# Mutating a minibinder against an archaeal ACT domain-containing protein

The target is an ACT domain-containing protein from Archaea.

Target sequence: MSKMIKNIVQEKFRNSPSQMRVIKKMLFYGLSVKNGRIFCNDVEIPNKSLARASNVDQRVVKSVIREISSNEDLSKIFEKIEASISLKEVANTIGFGAMEITAHDPKEPGIIAAVSTIIAQYGINIRQAIVEDPEFIEEPRLYIITEEPLPGEIIPKIKAIKNVKSIKIL

Starting binder: DRSFDYTLTLSSAQGKPYFRIRLRRDGKSFRADDPAFADATFSFSPDGKDVIIQFDDGVIFTVPASRAKLTRN

This is the structural model for those sequences.
């Protein structure tokens, strides 16, 4: 991802921790801005609801929307943001498997490919892979959601993957 | 086998076992009879919420203790 969003967010909001909380929530939840209003896809989100989730006064939310709307680059980005389901928290309820992986060096590629290859050896489908953004998170996590819990024999195989630091079975 | 008196069973949230391993107590932790886990130390986290599988090379697996059952054979 271009560092343009991170640079613009820092430039506009670094001096207001409360505004920074709001815009980070919007990016994390996939909330868009259209005609000065907040949306989760087709569902309008009241400013009060986002303010509560961000632990800020509603006026802070209004100011963030104004800043987004007045910046051409931010306006174009936030107009197009979409939200999709994260299976991470529901996986166990619906009989899926879920694991969280951290790396020694989060900038080094290869963990997703190695994990996917191992999982494929067991004929198990991956339903979702979620990678936290290292530009916003110091120790980003990789979440792998599978159609069924993985057999325990996978543990030493995943352990052997280069650059893997820790694995949490969810 | 008295030297590996314990069985650790890890289950999914639906209660389906996905891993079963024979363990022997080694002080406050456990060691496995399975060669694939020869360099692994099994223990419970200090708060009791997790089972920890610590490998000699530093890699750590954790599993919720609420879905782990340690039984004596």
């Amino acid at each position: 991802m271009s560092k343009m969003i991170k640079n613009i967010v820092q430039e506009k909001f670094r001096n207001s921790p409360s505004q920074m909380r709001v815009i980070k929530k919007m990016l994390f939840y996939g909330l868009s801005v259209k005609n000065g209003r907040i949306f989760c896809n087709d569902v309008e989100i009241p400013n009060k609801s986002l303010a509560r989730a961000s632990n800020v006064d509603q006026r802070v939310v209004k100011s963030v929307i104004r800043e987004i709307s007045s910046n051409e680059d931010l306006s174009k980005i936030f107009e197009k943001i979409e939200a999709s389901i994260s299976l991470k928290e529901v996986a166990n309820t619906i009989g899926f498997g879920a694991m969280e992986i951290t790396a020694h060096d989060p900038k080094e590629p290869g963990i997703i490919a190695a994990v996917s290859t191992i999982i494929a050896q067991y004929g198990i489908n991956i339903r979702q892979a979620i990678v936290e953004d290292p530009e916003f998170i110091e120790e980003p996590r990789l979440y792998i959601i599978t159609e069924e819990p993985l057999p325990g024999e996978i543990i030493p195989k995943i352990k052997a993957i280069k650059n893997v630091k820790s694995i949490k079975i969810l | 086998d008295r030297s590996f008196d314990y069985t650790l069973t890890l289950s999914s949230a639906q209660g389906k076992p996905y891993f079963r391993i024979r363990l022997r107590r080694d002080g406050k932790s456990f060691r496995a009879d399975d060669p694939a886990f020869a360099d692994a130390t099994f223990s419970f986290s200090p708060d009791g919420k997790d089972v920890i599988i610590q490998f000699d090379d530093g890699v750590i697996f954790t599993v919720p203790a609420s879905r782990a059952k340690l039984t004596r054979n």

All structures and binding effects described here are predicted by computation, and none has been measured.

## Variant 1

Mutating the binder's Ser12 to Gly, Phe61 to Asp and Arg67 to Leu has a strongly negative predicted effect. No reliable binding pose emerges. In the parent sequence, Ser12 touches target Pro149, Arg67 hydrogen-bonds to target Asn92 and Leu170, and Phe61 on strand 6 rests against target Ile155, Ile158, Lys159 and Ile167. Putting a charge among those isoleucines is a likely cause, although the mutations are not separated.

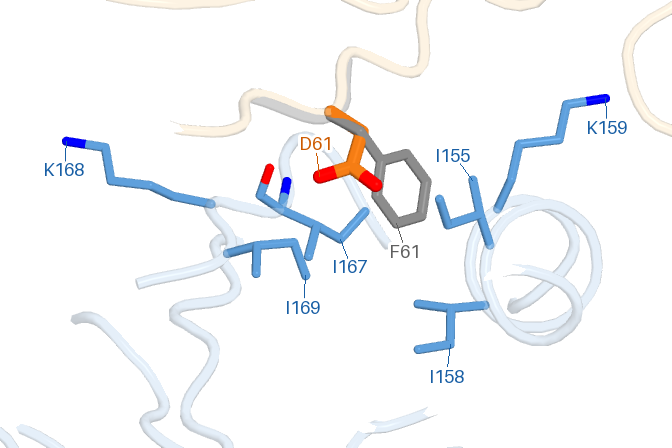
Phe61 to Asp, overlaid on the parent's pose, with the old side chain gray, the new one orange and target residues including Ile155, Ile158 and Ile167 blue. In every panel, a dashed line is a polar contact in that particular model; some don't hold up in repeat predictions, and the text doesn't count them.

## Variant 2

With Gln14 to Gly, Phe19 to Tyr and Thr62 to Ile, the binder scores far below the parent sequence. It cannot be placed reliably, so contacts offer no explanation. Originally, loop residue Gln14 hydrogen-bonds to the backbone of target Asn92 and Thr93, Phe19 covers target Gly152, and the Thr62 backbone pairs with target Ile167 and Ile169.

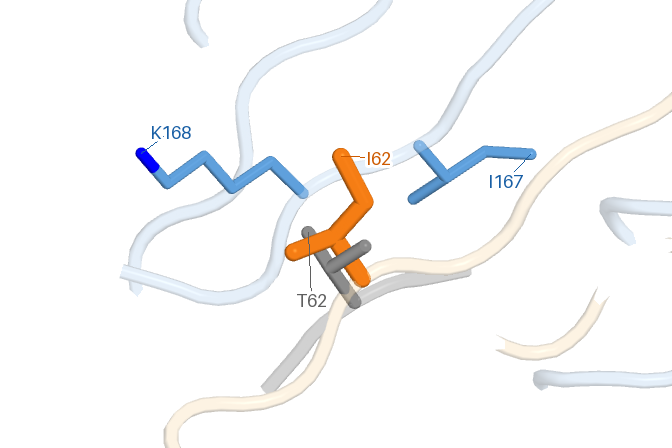
Thr62 to Ile beside target Ile167 and Lys168.

## Variant 3

The predicted effect of Tyr18 to Ile, Phe55 to Trp and Thr in place of Ile60 is positive, and this becomes the parent sequence. Position 18 keeps its backbone hydrogen bond to target Gly152, as does position 60 with target Lys165 and Ile167. The larger ring at 55 still lies against target Ile155 and Lys159.

Nearby, Phe19 gains target Ile155, Phe61 trades target Ile158 and Lys159 for Ile169, and Asp39 loses its salt bridge to target Lys159. Hydrophobic repacking may explain the gain, but no single mutation can be credited.

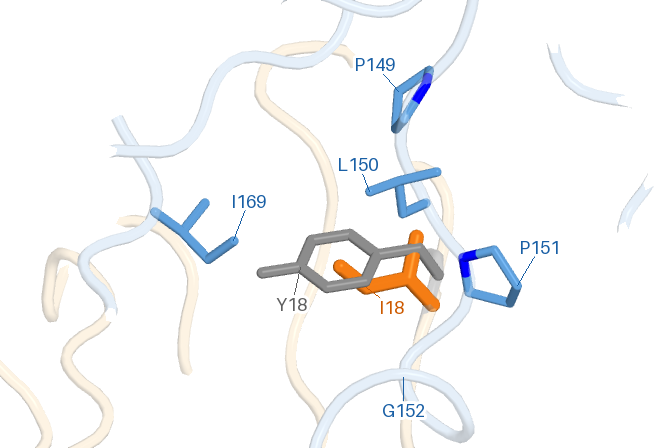
Tyr18 to Ile near target Pro149, Pro151 and Gly152.

## Variant 4

Combining Phe19 to Leu, Thr60 to Glu and Thr62 to Val scores below the parent sequence. Both strand 6 positions keep their backbone bonds, while Leu19 retains target Gly152 but no longer reaches Ile155. That lost packing may matter, as may glutamate's weaker preference for strands.

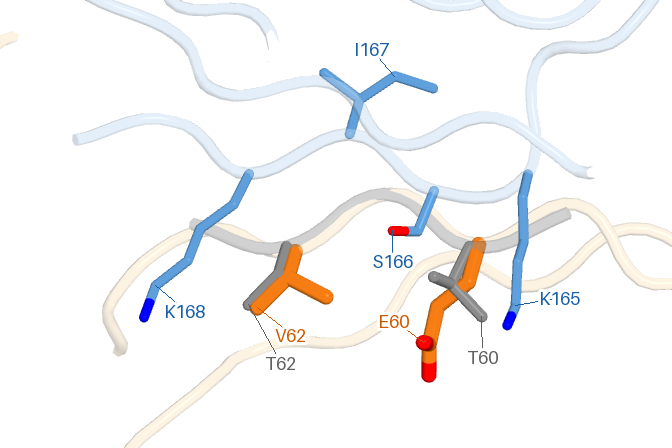
Thr62 to Val and Thr60 to Glu along target Lys165 through Lys168.

## Variant 5

Phe37 to Leu, Trp55 to Phe and Val63 to Tyr together have a neutral predicted effect and are not kept. Leu37 holds target Pro156 but loses Ile155, while positions 55 and 63 keep their partners. Gains elsewhere, including the restored salt bridge from Asp39 to target Lys159, may offset that loss.

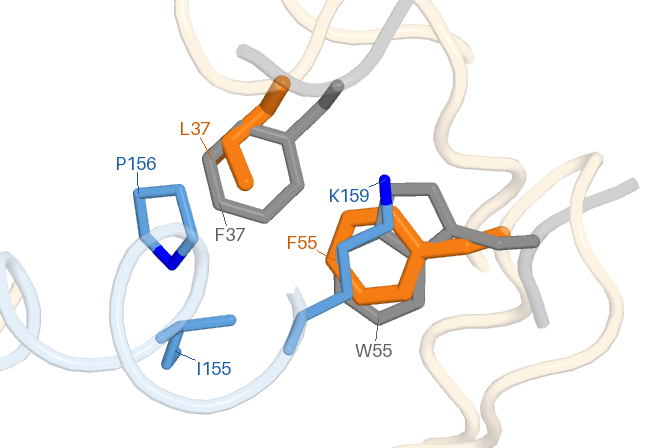
Trp55 to Phe and Phe37 to Leu around target Ile155, Pro156 and Lys159.

## Variant 6

Changing Phe19 to Tyr, Phe37 to Tyr and Ile53 to Met scores about level with the parent sequence, which stays. Tyr19 meets target Gly152 and Glu153, and Tyr37 remains on target Pro156. All three positions, along with Trp55, lose touch with target Ile155, suggesting that some contacts there are dispensable.

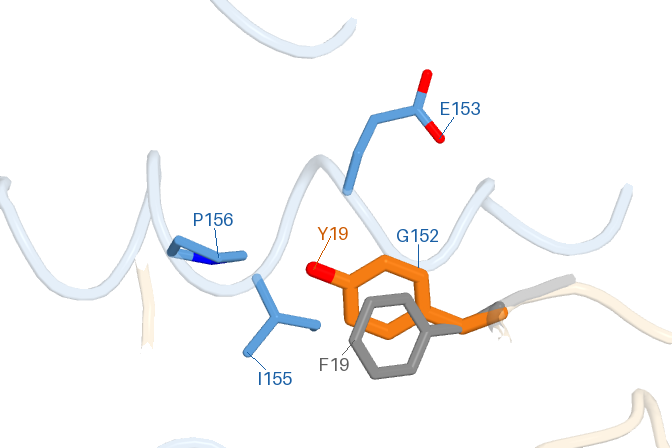
Phe19 to Tyr with target Gly152, Glu153 and Ile155.

## Variant 7

For Gln14 to Thr, Phe19 to Met and Arg67 to Ile, the predicted effect is strongly negative. Gln14 and Arg67 hydrogen-bond from loops to the target backbone at Asn92 and Leu170, respectively. Both bonds disappear, plausibly because threonine is too short and isoleucine has no side-chain donor. Met19 also loses target Ile155.

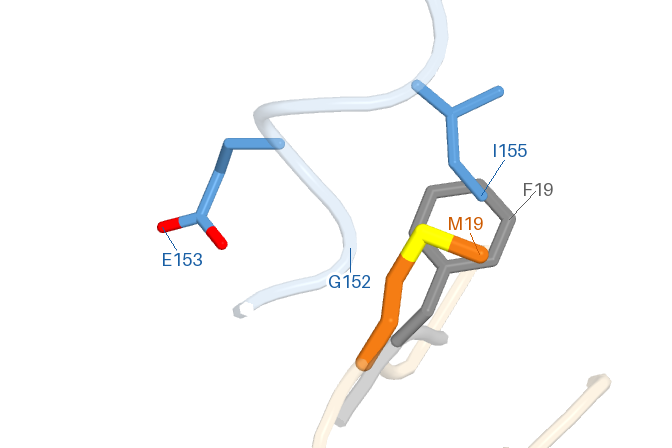
Phe19 to Met near target Gly152, Glu153 and Ile155.

## Variant 8

The variant carrying Ala13 to Ile, Ile18 to Val and Arg67 to Gln scores below the parent sequence. Position 13 still touches target Asn92, and position 18 still bonds to target Gly152. Gln67 only grazes target Ile169 and Leu170 and loses the hydrogen bond, so polarity without arginine's reach or charge seems insufficient.

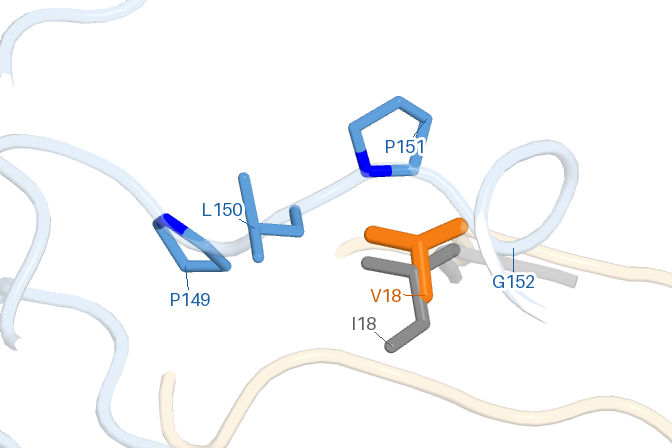
Ile18 to Val beside target Pro149 through Gly152.

## Variant 9

Gln14 to Ala, Ala36 to Pro and Val59 to Ile leave the prediction essentially unchanged and are not carried forward. Pro36 and Ile59 stay on target Pro156 and Lys159, respectively. The hydrogen bonds to target Asn92 and Gly152 go, along with some packing, but binder Asp50 gains a possibly compensating salt bridge to target Lys168.

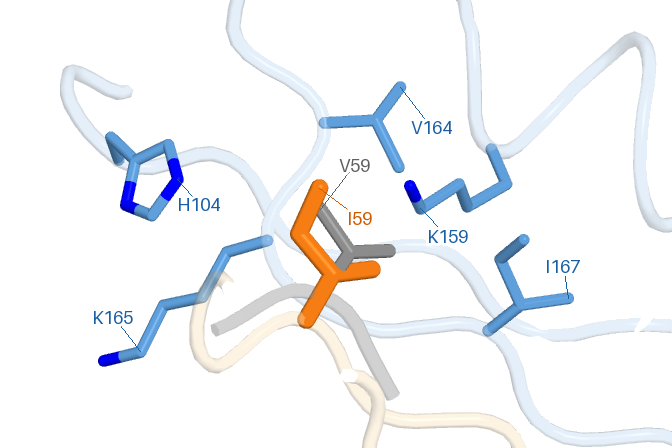
Val59 to Ile near target Lys159, Val164 and Lys165.

## Variant 10

Mutating Ile53 to Val, Thr60 to Ile and Arg67 to Ser has a negative predicted effect. Backbone pairing at 60 survives, but the short Ser67 loses the bond to target Leu170. Binder Phe19, Phe37 and Trp55 also come off target Ile155. Variant 6 tolerates that same packing loss, which points toward position 67 or 60.

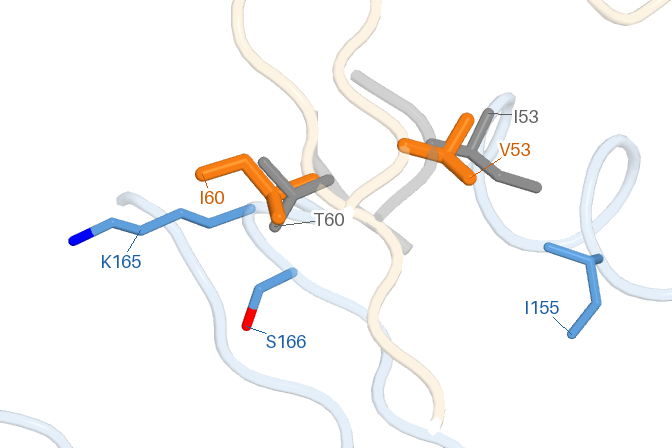
Thr60 to Ile and Ile53 to Val with target Ile155, Lys165 and Ser166.

## Variant 11

With Arg2 to Pro, Phe37 to Tyr and Val63 to Met, the binder scores above the parent sequence and replaces it. Position 2 has no lasting target contact before or after. Tyr37 keeps target Pro156 but leaves Ile155, and Met63 stays on target Ile169. Flexible methionine might fit that hydrophobic surface better, but with no new contacts the gain remains unexplained.

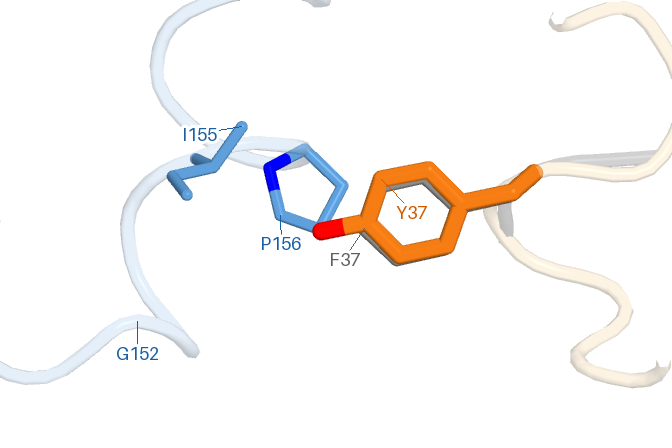
Phe37 to Tyr beside target Gly152, Ile155 and Pro156.

## Variant 12

The predicted effect of Thr60 to Tyr, Thr62 to Met and Pro64 to Val is neutral, so the parent sequence stands. Tyr60 adds contact with target Ser166 and Met62 with target Lys168, while Val64 loses a glancing contact with target Ile169. The strand pairing persists, as main-chain hydrogen bonds can with many different side chains.

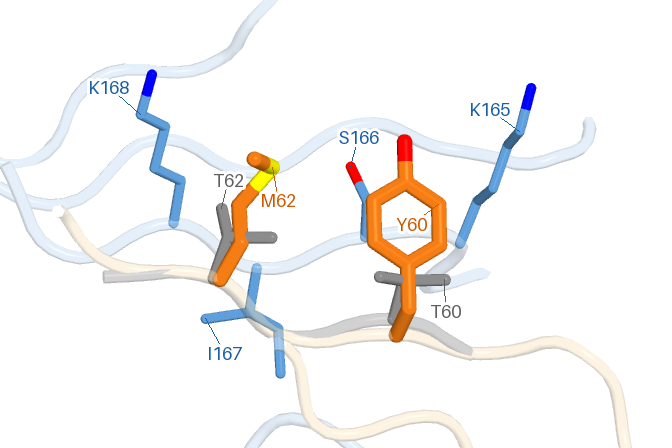
Thr60 to Tyr and Thr62 to Met opposite target Lys165 through Lys168.

## Variant 13

Ala36 to Val, Thr62 to Leu and Pro64 to Glu score roughly even with the parent sequence and are dropped. Val36 stays on target Pro156, and position 64 still only brushes target Ile169. Leu62 keeps its backbone bonds and adds packing against target Lys168, again without evident benefit.

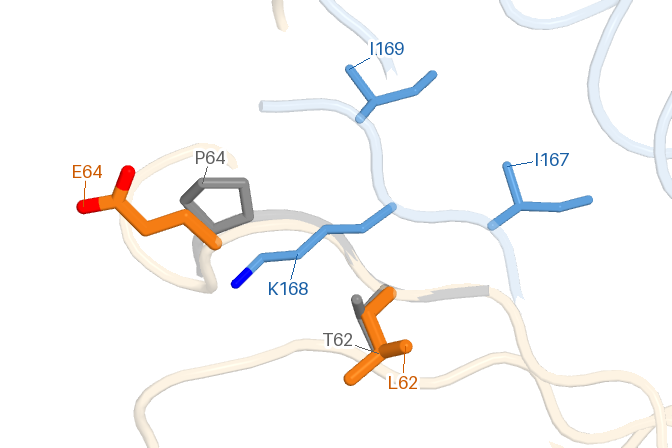
Thr62 to Leu and Pro64 to Glu near target Ile167, Lys168 and Ile169.

## Variant 14

Changing Ile18 to Gln, Tyr37 to Val and Phe61 to His scores far below the parent sequence. No dependable pose remains. In the parent, Ile18 bonds to target Gly152, Tyr37 covers target Pro156, and Phe61 sits among target Ile155, Ile167 and Ile169. As in variant 1, a polar residue at 61 probably suits those isoleucines poorly, though the other mutations may contribute.

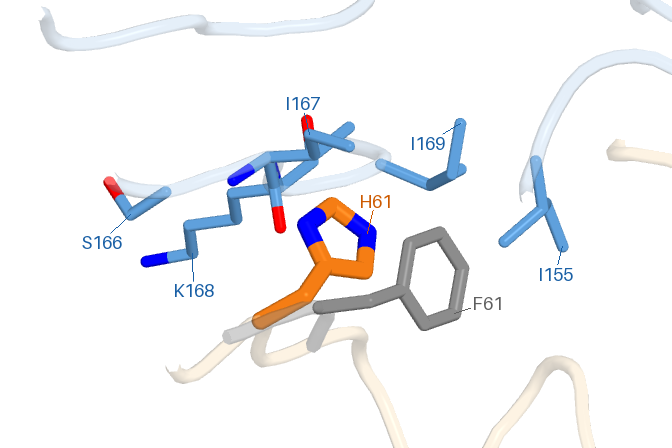
Phe61 to His, overlaid on the parent's pose, with target Ile155, Ile167 and Ile169.

## Variant 15

Together, Gln14 to Gly, Ile18 to Tyr and Val59 to Ser have a strongly negative predicted effect. Gly14 loses the bond to target Asn92, whereas Tyr18 adds packing on target Pro151 and Gly152, and Ser59 still touches target Lys159. Since variant 9 tolerates alanine at 14, the lost bond alone is an unlikely explanation. Glycine may loosen the loop, and serine may weaken strand 6.

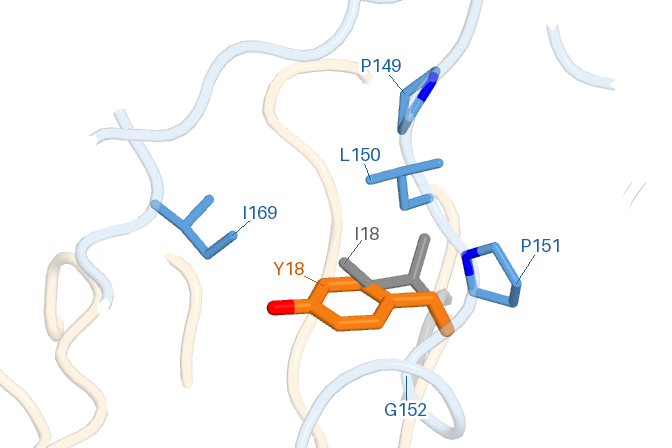
Ile18 to Tyr alongside target Pro149 through Gly152.

## Variant 16

The variant carrying Phe19 to Leu, Ala36 to Asp and Asp50 to Glu scores above the parent sequence and takes its place. Leu19 now only grazes target Gly152, and Asp36 stays on target Pro156. On strand 5, where Asp50 has no stable contact, the longer Glu50 forms a salt bridge with target Lys168. This is a plausible source of the gain, though it is not tested alone.

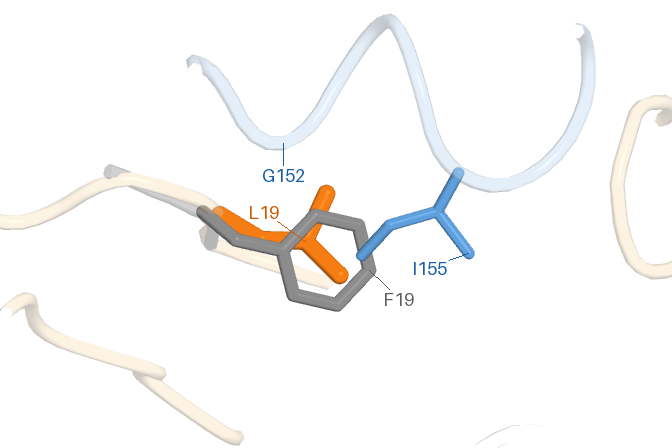
Phe19 to Leu near target Gly152 and Ile155.

## Variant 17

For Asp36 to Glu, Tyr37 to Trp and Glu50 to Pro, the predicted effect is negative. Trp37 reaches target Ile155 as well as Pro156, but Glu36 only skims target Pro156 and Lys157. Pro50 removes the salt bridge to target Lys168 and may distort its own strand, which probably outweighs the added packing.

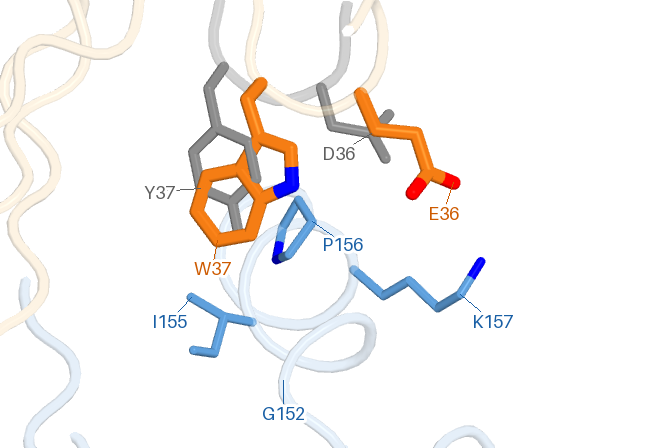
Tyr37 to Trp and Asp36 to Glu around target Ile155, Pro156 and Lys157.

## What the predictions favor

The best design is variant 16, which also carries the mutations of variants 3 and 11 and scores far above the starting binder, with a confidently predicted interface.

Final sequence: DPSFDYTLTLSSAQGKPILRIRLRRDGKSFRADDPDYADATFSFSPDGKEVIIQWDDGVTFTMPASRAKLTRN

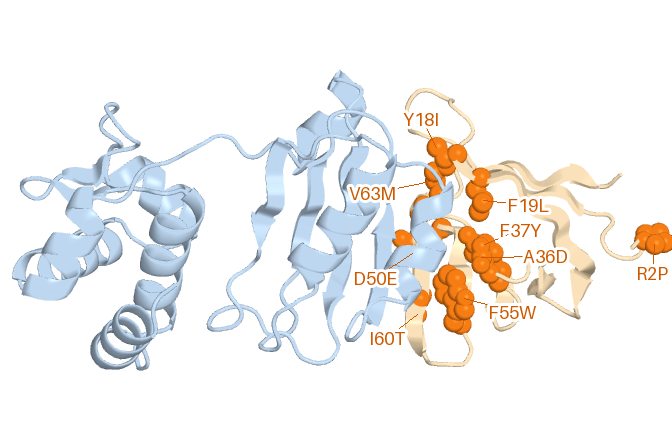
The final complex, with the target pale blue, the binder pale orange and side chains that differ from the start as orange spheres.

The predictions favor a binder strand whose backbone, at positions 60 and 62, pairs with target Lys165, Ile167 and Ile169. Those two side chains can vary, though larger ones bring no clear gain. Between them, Phe61 supplies a nonpolar ring for the target's isoleucines, with hydrophobic Met63 also on Ile169 and Trp55 and Val59 along target Lys159. Aromatic Tyr37 covers target Pro156, and the Ile18 backbone bonds to target Gly152.

Around this core, the favored binder offers acidic Glu50 and Asp57 to target Lys168 and Lys159, respectively, and long hydrogen-bond donors, Arg67 and the more dispensable Gln14, to the target backbone.

The changes to avoid, each inferred from combined mutations, are a polar residue at 61, glycine at 14, proline at 50 and replacement of Arg67, since every variant lacking that arginine scores below its parent sequence.